Antibody Fv mutants against a Rap1a immunity protein domain-containing protein

The surface covered by the antibody comprised neighbouring helices and connecting loops of the Rap1a immunity protein domain-containing protein from Jwalphavirus jwalpha, with hydrophobic side chains interspersed among charged ones. All structures, and every gain or loss of binding, were computed rather than measured.

Target: MKTIIIALGLLFAANTLAAENTHKDAMQACIVQGEYASTLQQLRQKHSTMSLGVALEVIDGEFRGPKGQKKMLYATAEYVFSYGRWADHEDVSNAVLAYCIRGSNAGLKNQGTK

Starting Fv: VH: QVQLQESGPGLVKPSETLSLTCTVSGGSVSSSGVSWGWIRQPPGKGLEWIGSIYQGGVTLYNPSLKSRVTISVDTSKNQFSLKMNSMTAADTAVYYCAREDLLEDRNDPDRRIFVFAYWGQGTLVTVSS VL: QSALTQPPSVSGAPGQRVAISCTGSSAKVLAGSYVHWYQQLPRTAPKLLIYGSDNRLSGVPDRFSGSQSGTSASLVITGLQPEDEADYFCQSFVLPRLYHVFGTGTKVTVL

Predicted starting complex, target first:
């Protein structure tokens, strides 16, 4: 649990800061991850066969964007599957959004401190 | 060579349920690396994706339709099906079944791309009293 | 409520070049997603031409080409032929909500 959470936060910080220099771009990227997390959790609740492997397959075949943004989608998928299937999808979404924002701020702070 | 053929009623009464079946030949509905979709086109209008079913039975649906759509697979008959509840005149359209394949990206050898590469001929469904 | 907008029609004489735009309503629609292109001849099923923005399907003439930049994609037909008269649709996949969307469609007229 803690290892997955730490890795997710570090991944978001690295990818967000490397790709974007503004708070608006970082916020928009995090909103996308939160919306994806909500969608994925709702699919898990509807389909007993919805697995991390299925989620990764869809990302691989449907997503074109930069490798860093693809890594963020993978990390979000892994984080969603660390929750219980019946966790509220808005709570999962808000947790992803919060971790994404915290990771972005931590990355900016770490680069700015001595 | 994979071929897809839609079958089902051409006429549905308002409020009733549409049931369509797509029969797959020259391949298996259980093939890995593919998904199976339904797309419709009202007469004289554009294409609208209804939904798709991936391996393992996971479905994705058009958000505007998802409350009344179900897509399923019957592996014993090599078929997949569309059920759409509460039909109205606005649902009159040609209904296509299609298969998404993973095709090679010539610009990045590590990528495969899902795309609707195979389509059925389409079947007209009219919603009328 | 299509998220992909195309011009309703374009036209050209035989031998000319025409271009069809496909524009996403937001960065989420095109900037992170592949764009595919389909040709639909009258009363027939759509036929895949271009996938993954610029990959031509085997058997499609090389006068068809695709490109994508930002929130916009383009299909170009050079050396326009009478048989190219058809409707053309772009199509993409929308993250984060995981659904497919087709463009509004463009009628190509030859002459």
């Amino acid at each position: 649990m803690k290892t997955i959470i730490i890795a997710l936060g570090l991944l978001f910080a690295a990818n967000t800061l490397a790709a974007e220099n503004t708070h608006k771009d970082a916020m928009q990227a995090c909103i996308v991850q939160g919306e994806y997390a909500s969608t994925l959790q709702q699919l898990r609740q509807k389909h007993s066969t919805m697995s991390l492997g299925v989620a990764l397959e869809v990302i691989d075949g449907e997503f074109r964007g930069p490798k860093g943004q693809k890594k963020m989608l993978y990390a979000t998928a892994e984080y969603v599957f660390s929750y219980g299937r019946w966790a509220d999808h808005e709570d999962v979404s808000n947790a992803v959004l919060a971790y994404c924002i915290r990771g972005s701020n931590a990355g900016l702070k770490n680069q700015g401190t001595k | 060579q994979v071929q897809l053929q839609e079958s089902g009623p051409g006429l549905v009464k308002p409020s009733e349920t549409l049931s369509l079946t797509c029969t797959v030949s020259g391949g298996s509905v259980s093939s890995s690396g593919v998904s199976w979709g339904w797309i419709r086109q009202p007469p004289g209008k554009g294409l609208e994706w209804i939904g798709s079913i991936y391996q393992g039975g996971v479905t994705l649906y058009n958000p505007s339709l998802k409350s009344r759509v179900t897509i399923s697979v019957d592996t014993s008959k090599n078929q997949f099906s569309l059920k759409m509840n509460s039909m109205t005149a606005a649902d009159t359209a040609v209904y296509y079944c299609a298969r998404e394949d993973l095709l090679e990206d010539r610009n990045d050898p590590d990528r495969r791309i899902f795309v609707f590469a195979y389509w059925g001929q389409g079947t007209l469904v009219t919603v009328s009293s | 409520q299509s998220a992909l907008t195309q011009p309703p029609s374009v036209s050209g004489a035989p031998g000319q070049r025409v271009a069809i735009s496909c524009t996403g309503s937001s960065a989420k629609v095109l900037a992170g997603s592949y764009v595919h292109w389909y040709q639909q001849l009258p009363r027939t099923a759509p036929k895949l031409l271009i996938y993954g923005s610029d990959n031509r399907l085997s058997g499609v003439p090389d006068r068809f080409s695709g490109s994508q930049s930002g929130t916009s994609a383009s299909l170009v037909i050079t050396g326009l032929q009478p048989e190219d008269e058809a409707d053309y649709f772009c199509q993409s996949f929308v993250l984060p909500r995981l659904y497919h969307v087709f463009g509004t469609g463009t009628k190509v007229t030859v002459l």

Residues were numbered sequentially along each chain, without an antibody numbering scheme. Each mutant was made from the running best, initially the starting Fv, and compared with it.

1. With heavy-chain G56L/L102V/F114Y, computed binding went down. Heavy-chain G56 had hydrogen-bonded through its backbone to target T49, while F114 had rested against target E57, G61 and E62, and L102 had only grazed target G61. The mutant could not be placed reliably on the target, and no single mutation could be blamed.

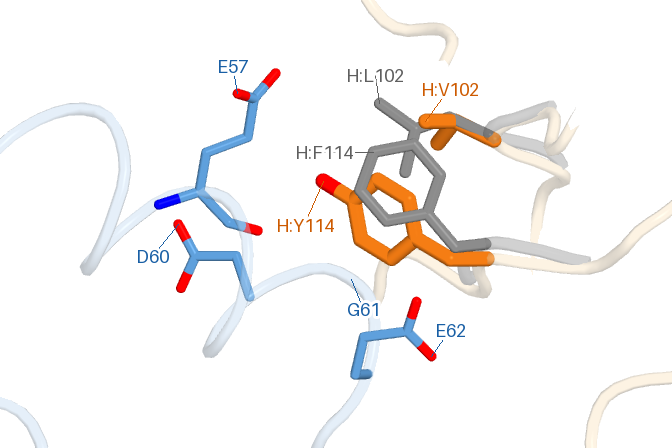
Heavy-chain F114Y/L102V overlaid on the earlier pose, with old side chains in gray, new ones in orange, and target E57, D60, G61 and E62 in blue. The close-ups each come from a single predicted structure, whose polar contacts are dashed; only those that persist from model to model count as bonds in the text.

2. Heavy-chain Y54Q with light-chain Y34H/F93Y weakened the modelled interaction. The three original aromatic residues had together covered target V58 and E62 through R64. More polar replacements may have suited this patch less well, but the mutant's position was too uncertain to tell.

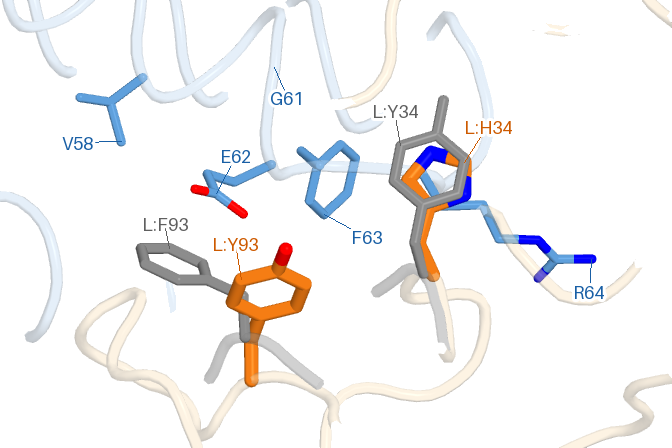
Light-chain Y34H/F93Y overlaid on the earlier pose, near target V58 and G61 through R64.

3. Computed binding fell for heavy-chain R111N with light-chain S53H/P96H. The arginine had hydrogen-bonded to the backbone of target R64 and G65, which the shorter asparagine might not reach. The proline had lain against target E35 and Y36, whereas the serine had hardly met the target. No dependable complex emerged to separate these effects.

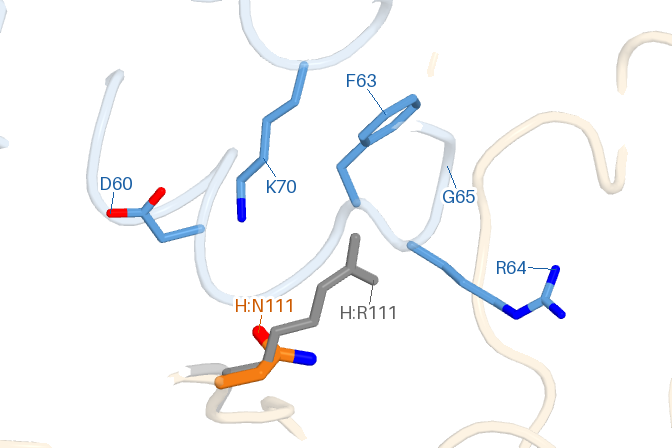
Heavy-chain R111N overlaid on the earlier pose, near target R64, G65 and K70.

4. Light-chain L98W alone made the modelled interaction weaker. This CDR-L3 leucine had fitted against target Y36 and T39. The new contacts could not be established, but tryptophan was plausibly too large for the space beside that helix.

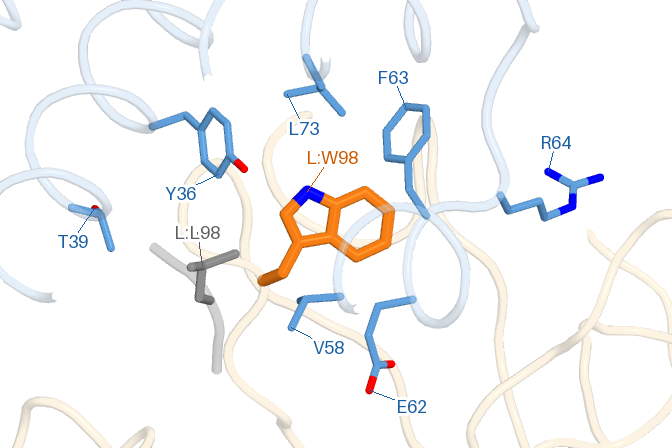
Light-chain L98W overlaid on the earlier pose, near target Y36 and T39.

5. Light-chain P96A raised computed binding and became the running best. Proline had leaned on target E35 and Y36, whereas alanine formed a backbone hydrogen bond to target T39. Removing a proline ring frees the backbone amide and relaxes the loop, which may have allowed this bond. The gain came although light-chain L95 lost contact with target F63, and light-chain L98 with target Y36.

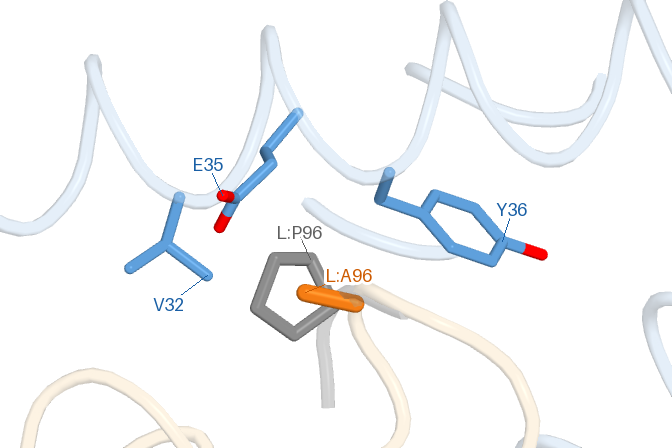
Light-chain P96A beside target V32, E35 and Y36.

6. Heavy-chain T59N with light-chain S33H/F93K sent computed binding sharply down. The threonine had hydrogen-bonded to target H47, the phenylalanine had covered target V58 and E62, and the serine had been peripheral. Putting a charge beside the target valine may have been costly, although the mutant gave no trustworthy binding geometry.

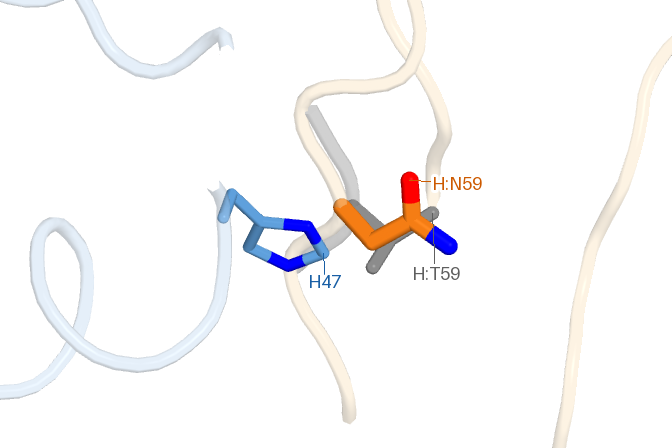
Heavy-chain T59N overlaid on the earlier pose, near target H47.

7. For heavy-chain L60I/R111E/F114M, the modelled interaction was much weaker. The leucine had contacted target L43, and the phenylalanine target E57, G61 and E62. Glutamate's side chain could not donate the hydrogen bonds that arginine had given the target backbone, a possible contributor that the poorly defined complex left unconfirmed.

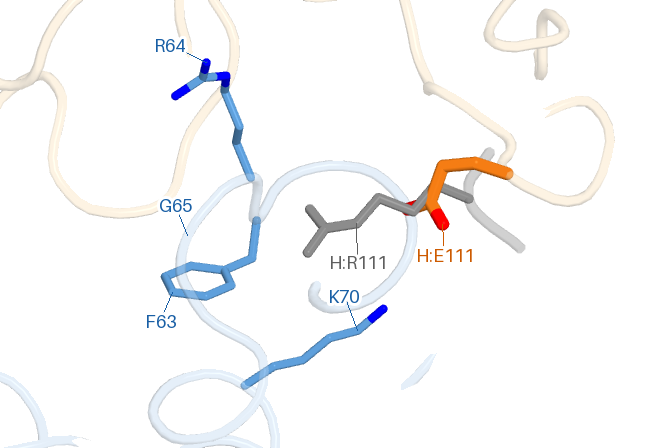
Heavy-chain R111E overlaid on the earlier pose, near target R64, G65 and K70.

8. Heavy-chain R111S by itself lowered computed binding. The mutant's placement was unreliable, but serine was probably too short to reach the backbone of target R64 and G65. Like the asparagine and glutamate mutants, it suggested that a long hydrogen-bond donor suited this CDR-H3 position.

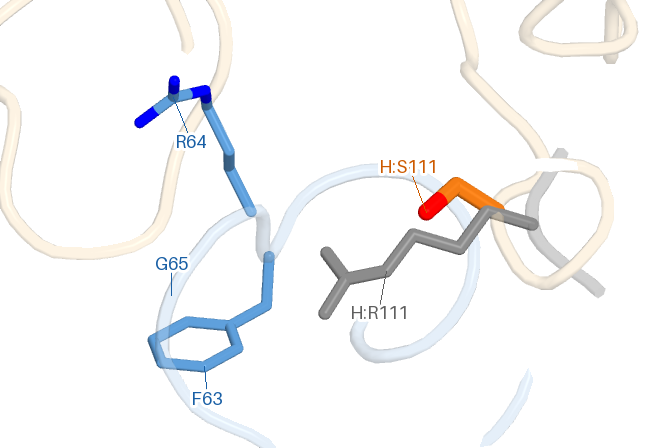
Heavy-chain R111S overlaid on the earlier pose, near target F63, R64 and G65.

9. Heavy-chain G33P/Y54F with light-chain L95D greatly weakened the modelled interaction. The leucine had nestled among target Y36, I59 and L73, a hydrophobic setting where aspartate would be costly to bury. The heavy-chain mutations, near target E57 and V58, may also have contributed, and no reliable structure settled the question.

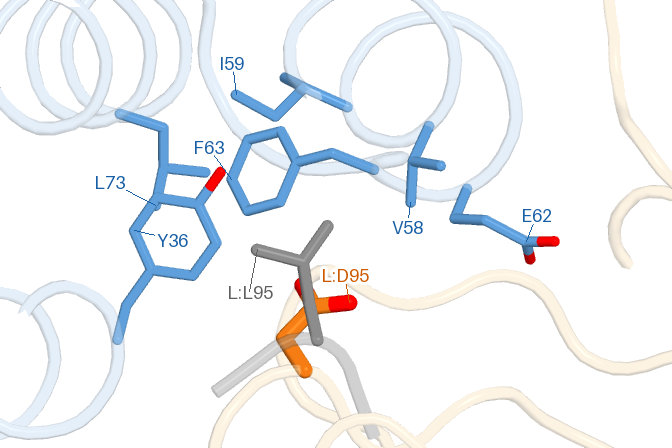
Light-chain L95D overlaid on the earlier pose, near target Y36, I59 and L73.

10. With heavy-chain Y54L/L102S and light-chain K28Y, computed binding rose sharply, and all three mutations were carried forward. The lysine had by then only brushed target E35, whereas the new tyrosine lay against target Q28 and V32. Heavy-chain L54 made less contact than its predecessor, and S102 made none that persisted. Light-chain Y34 gained a backbone hydrogen bond to target E62, while heavy-chain R111 lost its bond to target G65. The new ring on the helix was a plausible cause, but was not tested alone.

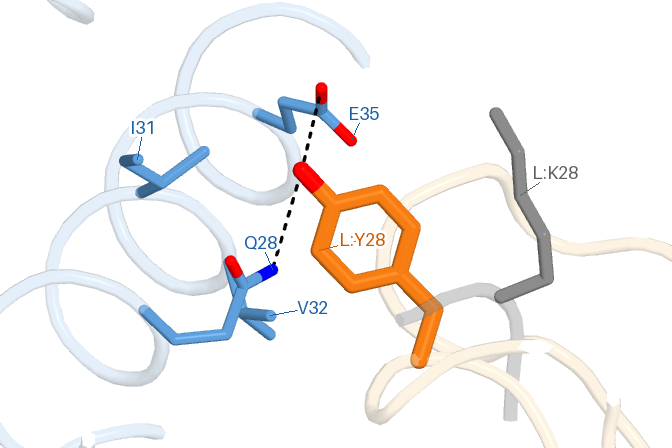
Light-chain K28Y beside target Q28, I31, V32 and E35.

11. Heavy-chain L54W brought computed binding down. Tryptophan pressed against target V54 and V58, which leucine had merely skimmed. Heavy-chain G57 also gained a backbone hydrogen bond to target H47, and light-chain Q68 a contact with target R64. These added contacts did not explain the decline.

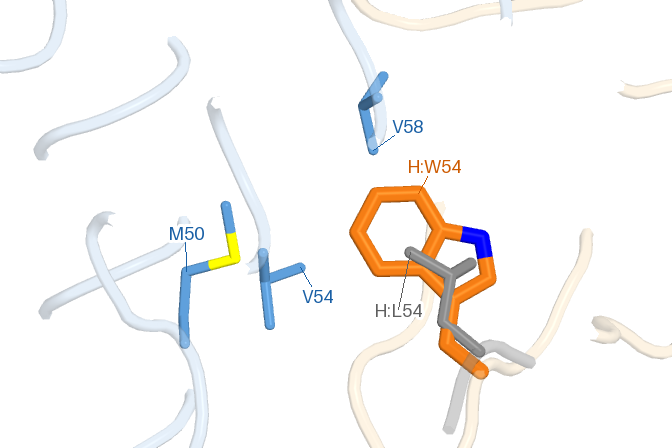
Heavy-chain L54W beside target M50, V54 and V58.

12. After heavy-chain V58M, the modelled interaction was far weaker. Methionine met target L43, H47 and M50 just as valine had, and the only contact lost was between light-chain L95 and target Y36. That hardly accounted for so large a drop. A rigid, beta-branched side chain may have fitted better than a flexible one.

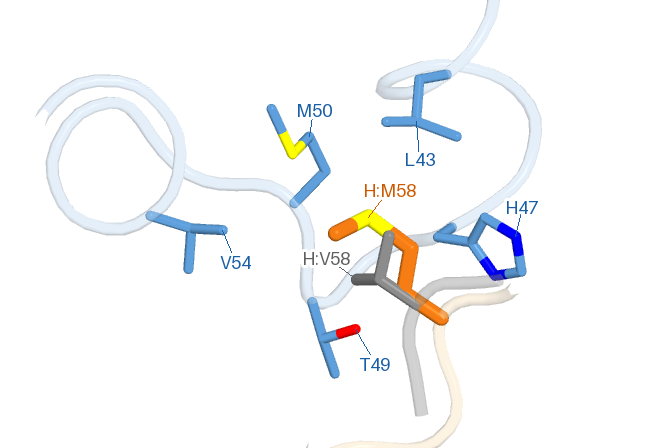
Heavy-chain V58M beside target L43, H47 and M50.

13. Heavy-chain I113Y with light-chain A96Y/R97F cut computed binding markedly. Light-chain Y96 kept the bond to target T39 and added contacts with target V32, Y36 and L73. Light-chain F97 met target E35, while heavy-chain Y113 stayed peripheral. However, backbone hydrogen bonds from heavy-chain F114 to target G61 and from light-chain G32 to target G65 disappeared, suggesting that the added bulk had shifted the Fv.

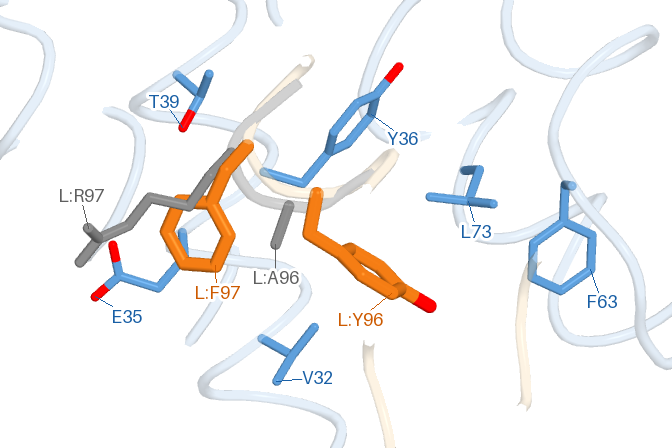
Light-chain A96Y/R97F beside target V32, E35, Y36, T39 and L73.

14. Light-chain Y34T left the modelled interaction much weaker. Tyrosine had spanned target G61 through R64, whereas threonine kept only the contact with R64 and the backbone bond to E62. Heavy-chain D105 gained a salt bridge to target R64, but this apparently could not replace the ring's broad coverage.

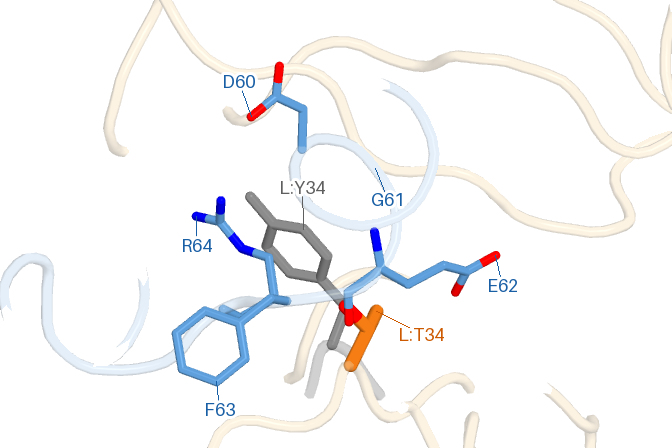
Light-chain Y34T beside target D60 through R64.

15. With heavy-chain T59A/I113T and light-chain Y28N, computed binding dropped steeply. Alanine lost the hydrogen bonds to target H47, and asparagine scarcely reached target Q28 and V32. Heavy-chain T113 gained a hydrogen bond to the backbone of target G61, but heavy-chain R111 approached the similarly charged target R64. Either loss, or this repulsion, could have been responsible.

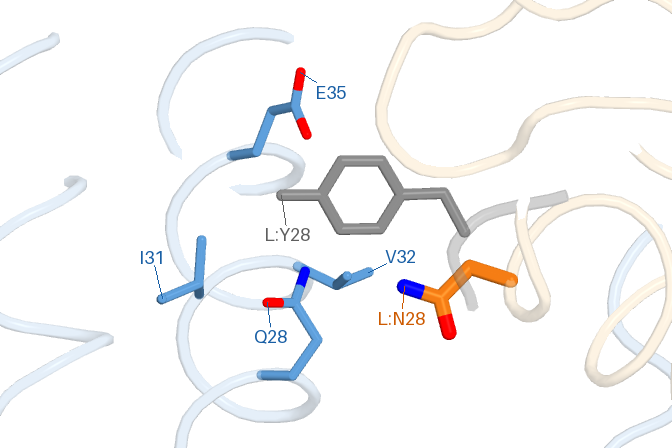
Light-chain Y28N beside target Q28, I31, V32 and E35.

16. Heavy-chain V58I with light-chain S33E/H100K strengthened the modelled interaction and became the running best. Isoleucine retained valine's branching and contacts while also reaching target T49 and V54. At two previously marginal positions, light-chain E33 lay against target F63 and light-chain K100 formed a salt bridge with target E62. Light-chain D54 also paired with target R64, and light-chain A96 met target Y36. Fuller packing and complementary charge may both have helped, but were not tested separately.

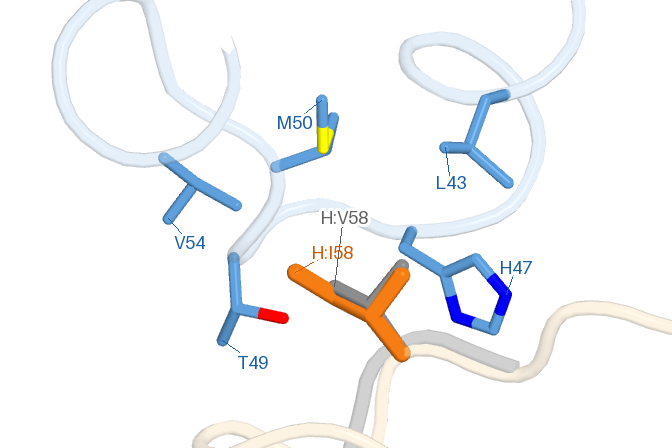
Heavy-chain V58I beside target L43, H47, T49, M50 and V54.

Mutant 16 was the best overall, with predicted binding far stronger than that of the starting Fv. It carried heavy-chain Y54L/V58I/L102S and light-chain K28Y/S33E/P96A/H100K.

Final Fv: VH: QVQLQESGPGLVKPSETLSLTCTVSGGSVSSSGVSWGWIRQPPGKGLEWIGSILQGGITLYNPSLKSRVTISVDTSKNQFSLKMNSMTAADTAVYYCAREDSLEDRNDPDRRIFVFAYWGQGTLVTVSS VL: QSALTQPPSVSGAPGQRVAISCTGSSAYVLAGEYVHWYQQLPRTAPKLLIYGSDNRLSGVPDRFSGSQSGTSASLVITGLQPEDEADYFCQSFVLARLYKVFGTGTKVTVL

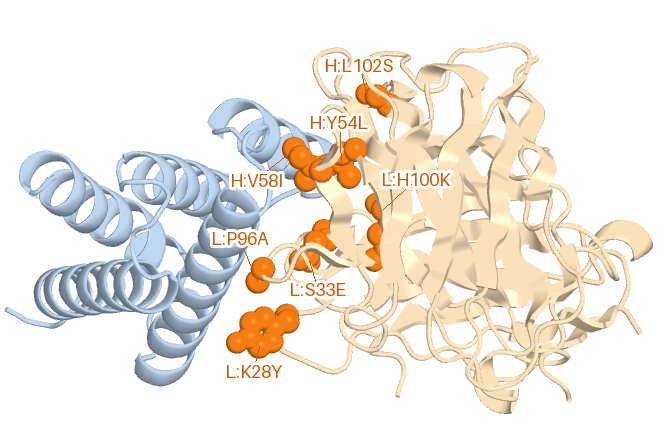
The final complex, with the target in pale blue, the Fv in pale orange and side chains that differ from the start as orange spheres.

On the heavy chain, the predictions favored a beta-branched hydrophobic residue at position 58, facing target L43, H47 and M50, beside a threonine at 59 that hydrogen-bonded to target H47. Heavy-chain F114 covered the helix around target G61, although it was never varied alone. Heavy-chain R111 was preferred to every replacement tried, even though its hydrogen bonds were absent from the final model.

On the light chain, the predictions favored tyrosine at 34 across target G61 through R64, and a small residue at 96 whose backbone could bond to target T39. Combined mutants also pointed to an aromatic ring at light-chain 28 against target V32, and hydrophobic residues at light-chain 93 and 95 against target V58, I59 and L73. Light-chain R97, K100 and D54 supplied opposite charges for target E35, E62 and R64, respectively.

The predictions disfavored tryptophan at heavy-chain 54 or light-chain 98, and methionine at heavy-chain 58. With less certainty, they also disfavored charge at light-chain 93 or 95 and large rings at light-chain 96 and 97. Extra contact from a bulkier side chain did not by itself mean stronger computed binding.